Mutating a nanobody against a DUF4258 domain-containing protein

The target is a DUF4258 domain-containing protein from Alphaproteobacteria.

Target sequence: MTLYWTGHARDRLLERNLIMSDVLHVLKRGFVYEEAEPSTRHGLFKYAMESPTPNSGARTVRVVVVPDVGTVGLKIVTVMWKDEPRN

Starting nanobody, numbered sequentially along the chain: QVQLQESGGGLVQAGGSLRLSCAASGSDVIIISMDWDRQAPGKQRELVATIYDNGITDYADSVKGRFTISRDNAKNTVYLQMNSLKPEDTAVYYCNAIAQIGRNILREYWGQGTQVTVSS

Predicted structure:
Amino acid sequence: MTLYWTGHARDRLLERNLIMSDVLHVLKRGFVYEEAEPSTRHGLFKYAMESPTPNSGARTVRVVVVPDVGTVGLKIVTVMWKDEPRN
Amino acid sequence: QVQLQESGGGLVQAGGSLRLSCAASGSDVIIISMDWDRQAPGKQRELVATIYDNGITDYADSVKGRFTISRDNAKNTVYLQMNSLKPEDTAVYYCNAIAQIGRNILREYWGQGTQVTVSS
């Protein structure tokens, strides 16, 4: 399996002082939300996965991914805190 | 490219111990995580233990307190120390690595597996 990062996802990671291992932990141990959302690209769907991570304390990290149906791959589209405050 | 070689499996009595090794070799890539997974006949593969490049570890609940994952950076080798073994630990144990192969690209690599059999 191959994991691809968008520039947006890397920026979001850095803004939150999260590291790549936090994202990997969500992918290894996290729960998938039931409803897939349509991607902006034709024929693709976004999924959200969530978990606390070893570096996050009790705070839940949310990772948005798009499976690549044409290859054995997974695109990491964005990373965020589940509980992010409203602006 | 990364190649993974497991060793240390075998037959052991319940209550006994084994130590698995996973030696990583290949191109100059950065390994971000190393896992031990296991699969018993007729069951789905289970993630047993993980060690990340920053030294953080994580374990499945079924093995906490009994199994320990560790790394020897000089040998590029990861170990799984398995103590207080139970018959339900019987499985093929696989080493898995996730390596950075590009600025925004990670790739997963698997070993061939090593059999662990725990007799009652």

Everything said here about structures and binding comes from computed predictions rather than measurements.

The first variant combined Y52W and R107P. In CDR2, Y52 had rested against the target's S21 and H25 and hydrogen-bonded to the H25 backbone, while R107 in CDR3 hydrogen-bonded to target T2. The pair came out far behind the starting design in the prediction, leaving that design as the baseline. No reliable binding pose emerged. Tryptophan may have been too bulky, or proline may have distorted the stretch of CDR3 running along the target's first strand.

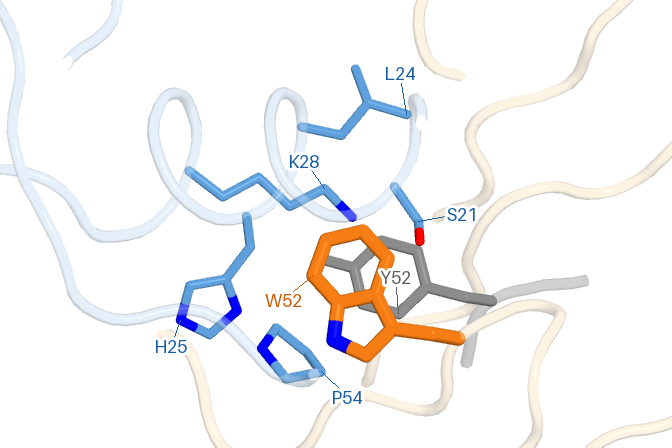
Y52W near target S21, L24, H25, K28 and P54, with the old side chain in gray, the new one in orange and target residues in blue. Dashes in these pictures mark polar contacts in a single prediction; a bond that most other predictions lack is treated as absent in the text.

Y52Q was tried with R103W and N104L. The backbone of R103 had hydrogen-bonded to target R10, despite their like charges, and N104 had bonded to R10 while packing and pairing backbones with target W5. This was computed to be unfavorable. L104 kept the W5 contacts, but neither CDR3 residue held R10. Q52 shifted toward target I19 and D22, and the binder's L47 and T50 lost target K28. New contacts elsewhere apparently did not compensate.

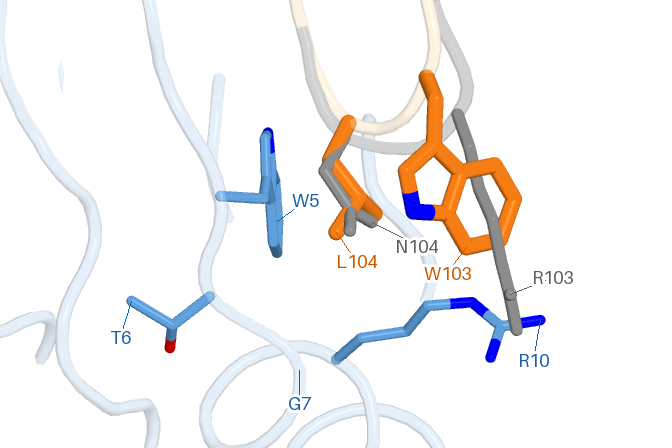
N104L and R103W beside target W5, T6, G7 and R10.

N104D, I105E and L106P changed three consecutive CDR3 residues. Next to N104 on target W5, I105 had lain against target Y4, and L106 had paired backbones with target L3 while touching L3 and M20. The variant came out behind in the prediction, with no dependable pose. Proline lacks the backbone NH used in strand pairing, and glutamate is a poor substitute for a greasy contact, so either could have contributed.

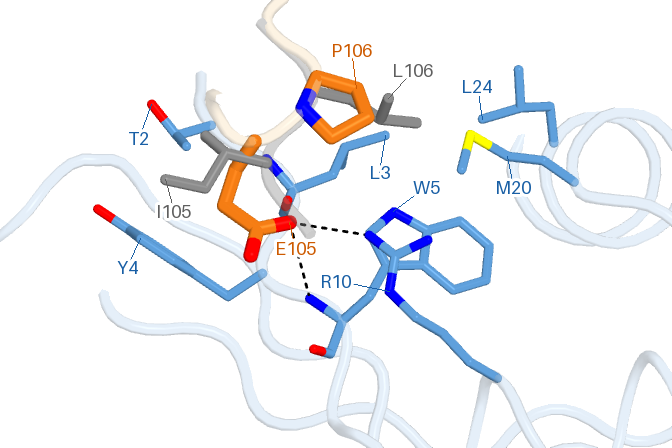
L106P and I105E with target T2, L3, Y4, W5, R10, M20 and L24.

I32K and Y52T altered two residues facing the target's helix, where I32 in CDR1 had covered M20 and L24 and Y52 had covered S21 and H25. The calculation put this variant behind the baseline. K32 retained only M20, T52 touched target P54 instead, and binder L47, T50 and D58 lost packing against the helix. A charged residue and a short one probably covered this surface less well.

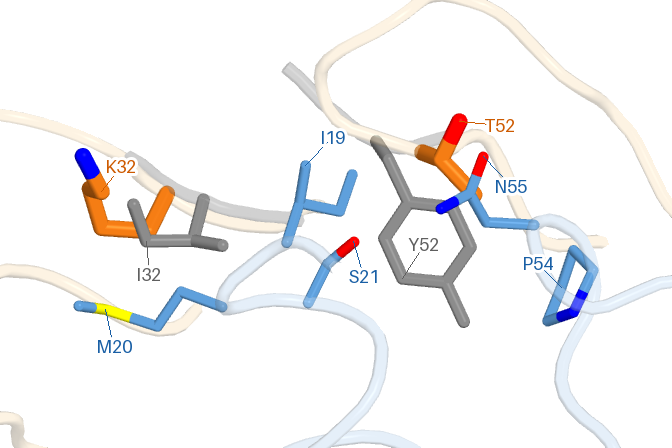
Y52T and I32K near target I19, M20, S21, P54 and N55, with the old binder laid onto the new pose.

Q100F, R103Q and E108L all lay in CDR3. Q100 had only grazed target M20, R103 had its backbone bond to target R10, and E108 had packed and paired backbones with target M1. Together they were computed to be unfavorable, and the binder could not be placed with confidence. The old hydrogen bonds used backbone atoms that all these residues share, so the contacts offer no clear explanation.

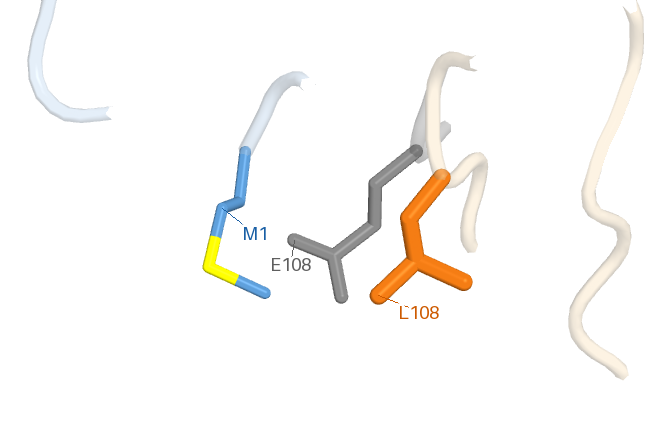
E108L beside target M1.

Y52F and R107G removed the hydroxyl from the tyrosine on target S21 and H25, along with the side chain of the residue bonded to target T2. In the prediction this came out far behind, without a trustworthy pose. The hydroxyl may matter, but glycine could equally have loosened the CDR3 strand.

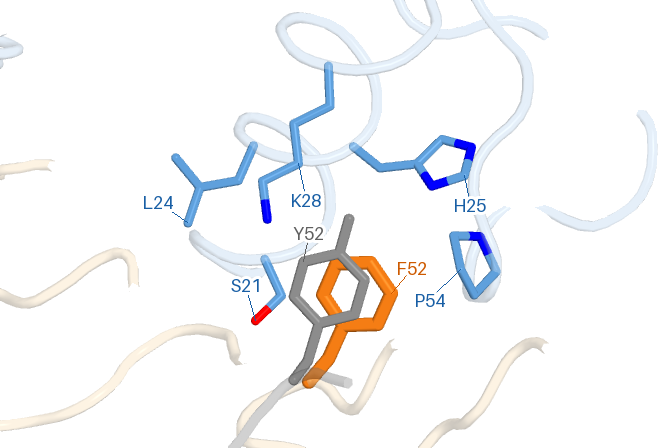
Y52F with target S21, L24, H25, K28 and P54.

I56S, R107E and E108Q came next. I56 had leaned on target P54, and R107 and E108 had held target T2 and M1. The combination was computed to be favorable, and all three mutations entered the baseline. Each new residue kept its predecessor's contacts, while binder I32 gained target S21 and binder N54 gained target I19. The nanobody may have settled more closely against the target, though no single mutation could be credited.

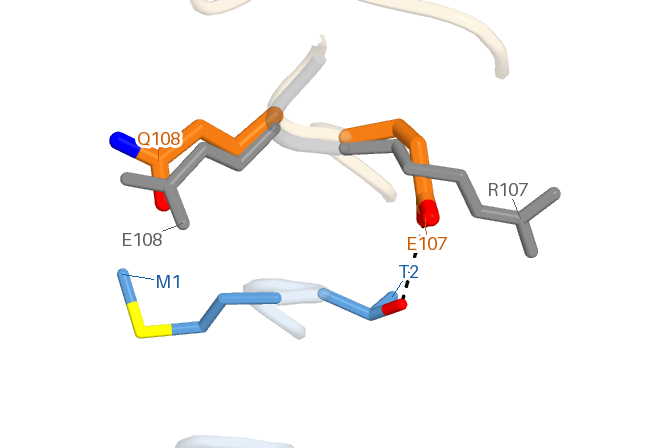
R107E and E108Q next to target M1 and T2.

On this baseline, S33N, S56G and Y59R replaced a hydrogen-bond partner of target K28, a contact with target P54 and a residue just brushing target R29. The variant fell far behind in the prediction and had no convincing pose. Asparagine might have crowded K28, and arginine added positive charge near R29, but the cause remained uncertain.

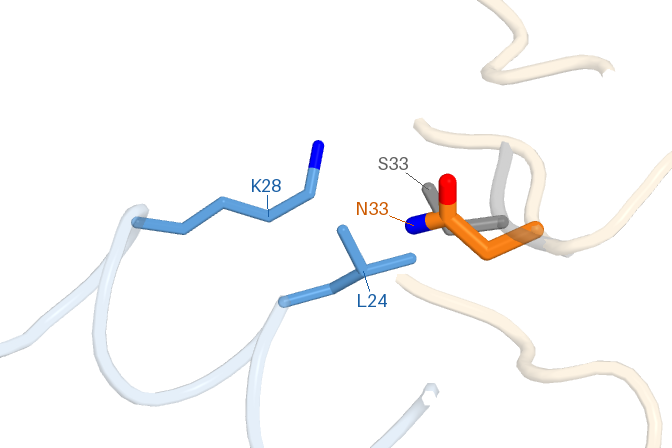
S33N near target L24 and K28.

Y52T returned, now with L106M. In this baseline Y52 packed against target S21, H25 and K28 and hydrogen-bonded to H25, and L106 sat on target L3 and M20. The pair was computed to be strongly unfavorable. M106 kept the backbone bond to L3 but packed against target W5, M20 and L24, while T52 reached only S21. Binder L47 and T50 lost K28, as in the earlier Y52T variant, suggesting that the tyrosine helped seat this face of the nanobody.

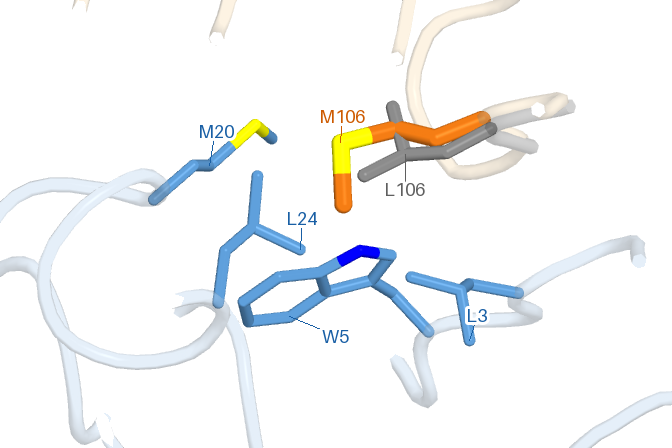
L106M among target L3, W5, M20 and L24.

D53N neutralized a residue in faint contact with target S21, and E107R restored arginine where glutamate had hydrogen-bonded to target T2. The prediction placed this far behind the baseline. N53 had no stable contact, R107 only skimmed M1 and T2, and packing on target M1, S21 and K28 was lost elsewhere. Both mutations made the binder more positive, which may have suited this site's basic residues poorly, although arginine had bonded to T2 in the starting design.

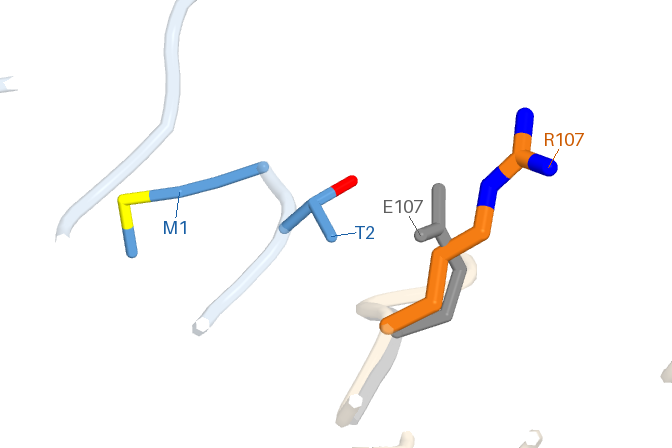
E107R beside target M1 and T2.

D53G, N54M and L106Q were tested together. D53 had been at the edge of target S21, binder N54 had touched target I19 and hydrogen-bonded to target N55, and L106 had rested on L3 and M20. These mutations were computed to be highly unfavorable, and no pose was well supported. Methionine could not reproduce asparagine's side-chain hydrogen bonding, and glutamine brought a polar group to a hydrophobic patch, both plausible costs.

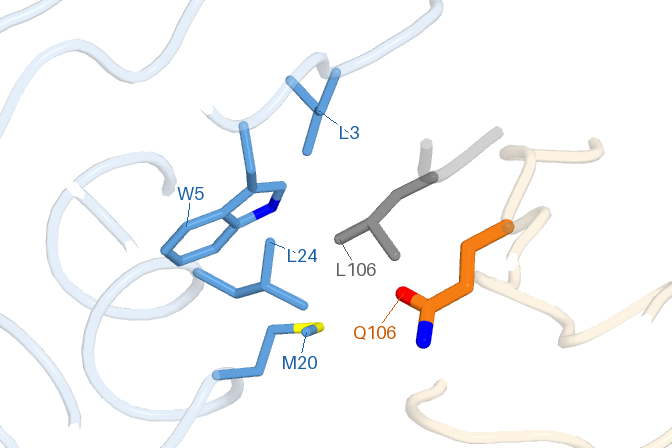
L106Q with target L3, W5, M20 and L24, the variant laid onto the earlier design's pose.

Y59V, I98A and Q100E changed one residue packed on target L24, I98, and two that scarcely reached target R29 and M20. The variant came out behind in the prediction. V59 made a backbone hydrogen bond to R29 and E100 stayed peripheral, but A98 hardly reached L24, and binder L47 and Q108 lost packing on R29 and M1. Alanine probably left the surface around L24 underfilled.

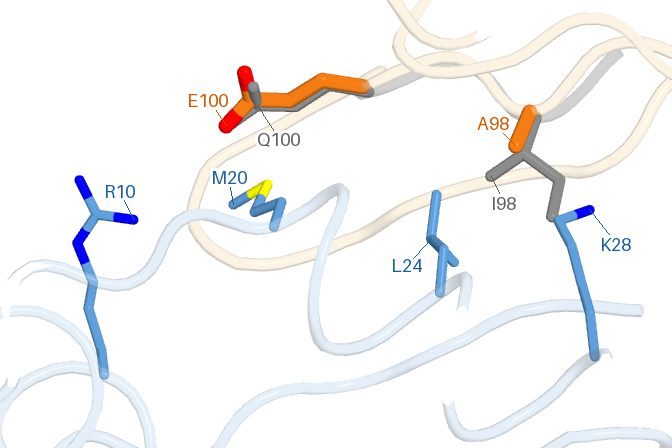
I98A and Q100E with target R10, M20, L24 and K28.

D35M and Y59F replaced the aspartate that formed a salt bridge with target K28 and the tyrosine at the margin of target R29. The computed result was very unfavorable, with no credible pose. Losing the lysine's charge partner seemed the likelier cause, since Y59 had made so little contact.

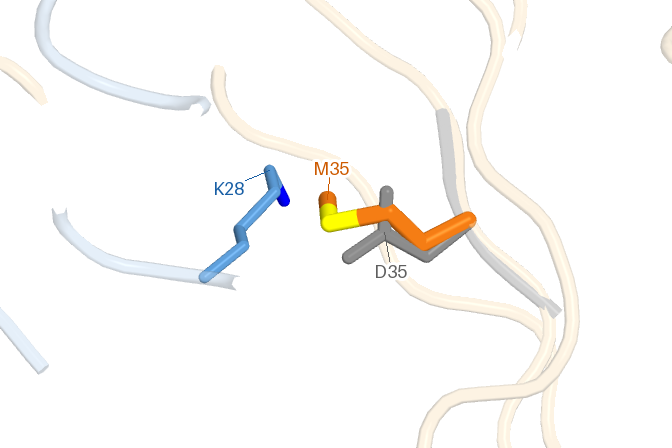
D35M near target K28, the variant laid onto the earlier design's pose.

V29S, I30R and I32L were all in CDR1. V29 and I30 had no lasting target contact, whereas I32 packed on target M20, S21 and L24. This variant came out ahead in the prediction and became the baseline. L32 kept M20 and L24 and made a backbone hydrogen bond to S21, which binder D53 now also bonded. Binder S29 and R30 stayed off the target. Leucine may have fitted the helix better, or the two polar replacements may have helped indirectly.

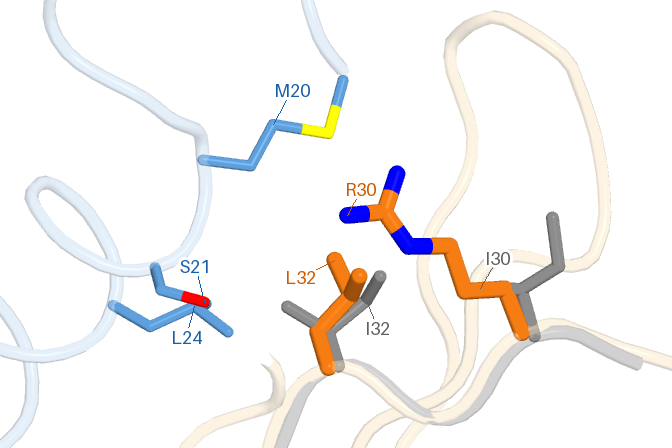
I32L and I30R shown with target M20, S21 and L24.

D28S changed a CDR1 residue with no consistent target contact, and I98Y enlarged the residue on target L24. The pair was computed to be favorable, and both were carried forward. S28 remained uninvolved, but Y98 spanned target L3 and L24, and binder L106 also gained L24. The ring plausibly filled space between the target's strand and helix, consistent with the earlier I98A variant, though D28S may have contributed.

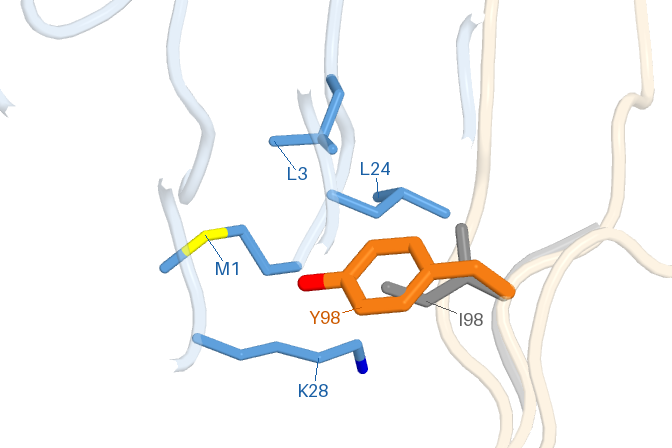
I98Y among target M1, L3, L24 and K28.

S33G, Y52L and D58Q followed. S33 had lightly touched target L24 and K28, Y52 now spanned target S21, H25, K28 and P54, and D58 packed on H25 and formed a salt bridge with target R29. The variant landed far behind in the prediction. G33 made only marginal contact, L52 kept just S21 and P54, and Q58 bonded to H25 and touched P54 but lost the salt bridge. The helix was probably held less well without the ring and the charge pair.

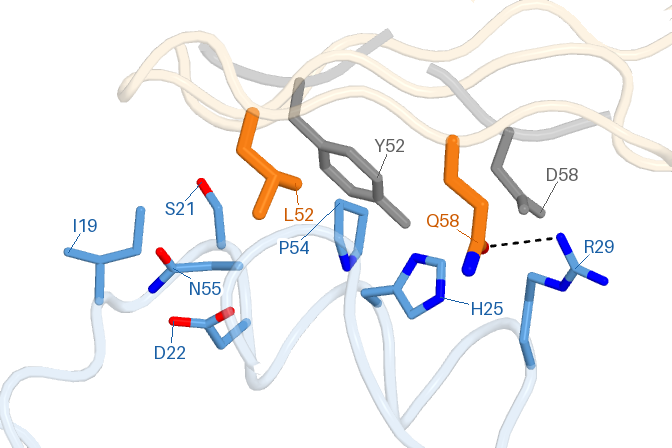
Y52L and D58Q with target I19, S21, D22, H25, R29, P54 and N55.

D35N, Y52E and E107L replaced the partners of target K28, H25 and T2, respectively. They were computed to be strongly unfavorable, leaving no reliable pose. The variant gave up a charge pair, an aromatic surface and a polar side chain at once, and any of these could have mattered.

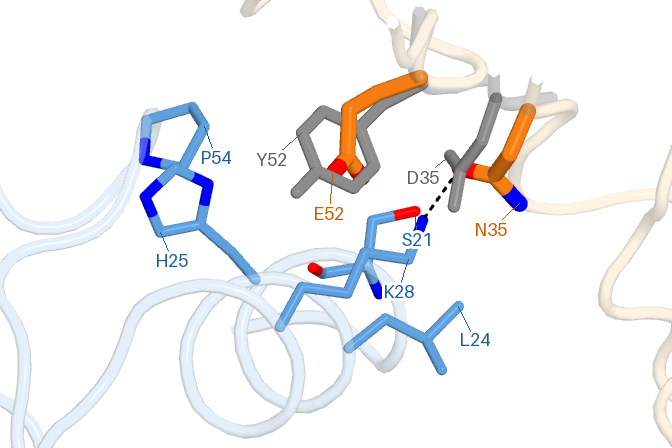
Y52E and D35N with target S21, L24, H25, K28 and P54.

D35E lengthened the acid paired with target K28, and Q108Y put a ring where glutamine had packed and paired backbones with target M1. This came out far behind in the prediction, and the pose was unresolved. Since the charge was preserved, either aspartate's shorter reach mattered or tyrosine fitted poorly beside M1.

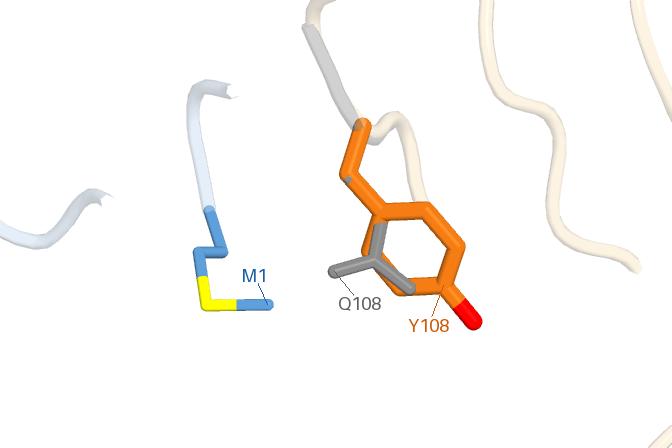
Q108Y beside target M1.

The best design overall was the baseline reached with D28S and I98Y, which also carried V29S, I30R, I32L, I56S, R107E and E108Q. It came out far ahead of the start in the prediction, with a confidently modelled interface.

Final sequence: QVQLQESGGGLVQAGGSLRLSCAASGSSSRILSMDWDRQAPGKQRELVATIYDNGSTDYADSVKGRFTISRDNAKNTVYLQMNSLKPEDTAVYYCNAYAQIGRNILEQYWGQGTQVTVSS

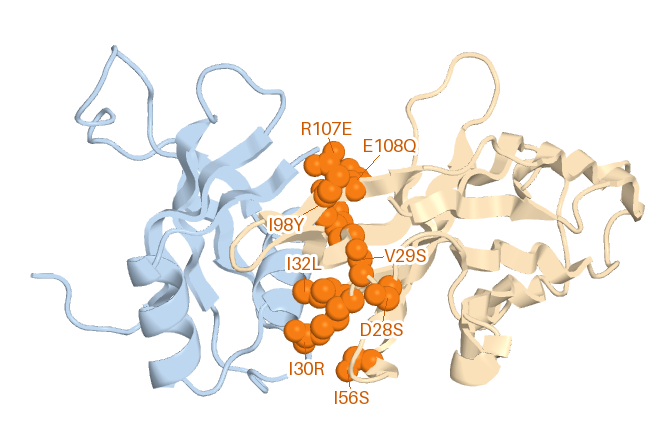
The whole final complex, with the target in pale blue, the binder in pale orange and side chains that differ from the start as orange spheres.

For this target, the predictions favored a CDR3 that paired backbones with the N-terminal segment, using binder N104, L106 and Q108 against target W5, L3 and M1. Binder I105 covered target Y4, while polar N104 and E107 bonded to target R10 and T2. The hydrophobic patch of target L3, M20 and L24 suited leucines at binder positions 32 and 106 and a large ring at 98. Along the helix, the favored designs kept binder Y52 over target H25, aspartates at 35 and 58 opposite target K28 and R29, and L47 and T50 against K28. Binder D53 and N54 added hydrogen bonds to target S21 and N55.

The predictions argued against proline or glycine in the CDR3 strand, small or polar side chains on the hydrophobic patch, and removing acids at the interface. Every variant that replaced Y52, D35 or L106 fell behind, even with conservative substitutions. Because mutations always came in groups, these preferences remain inferences about the individual positions.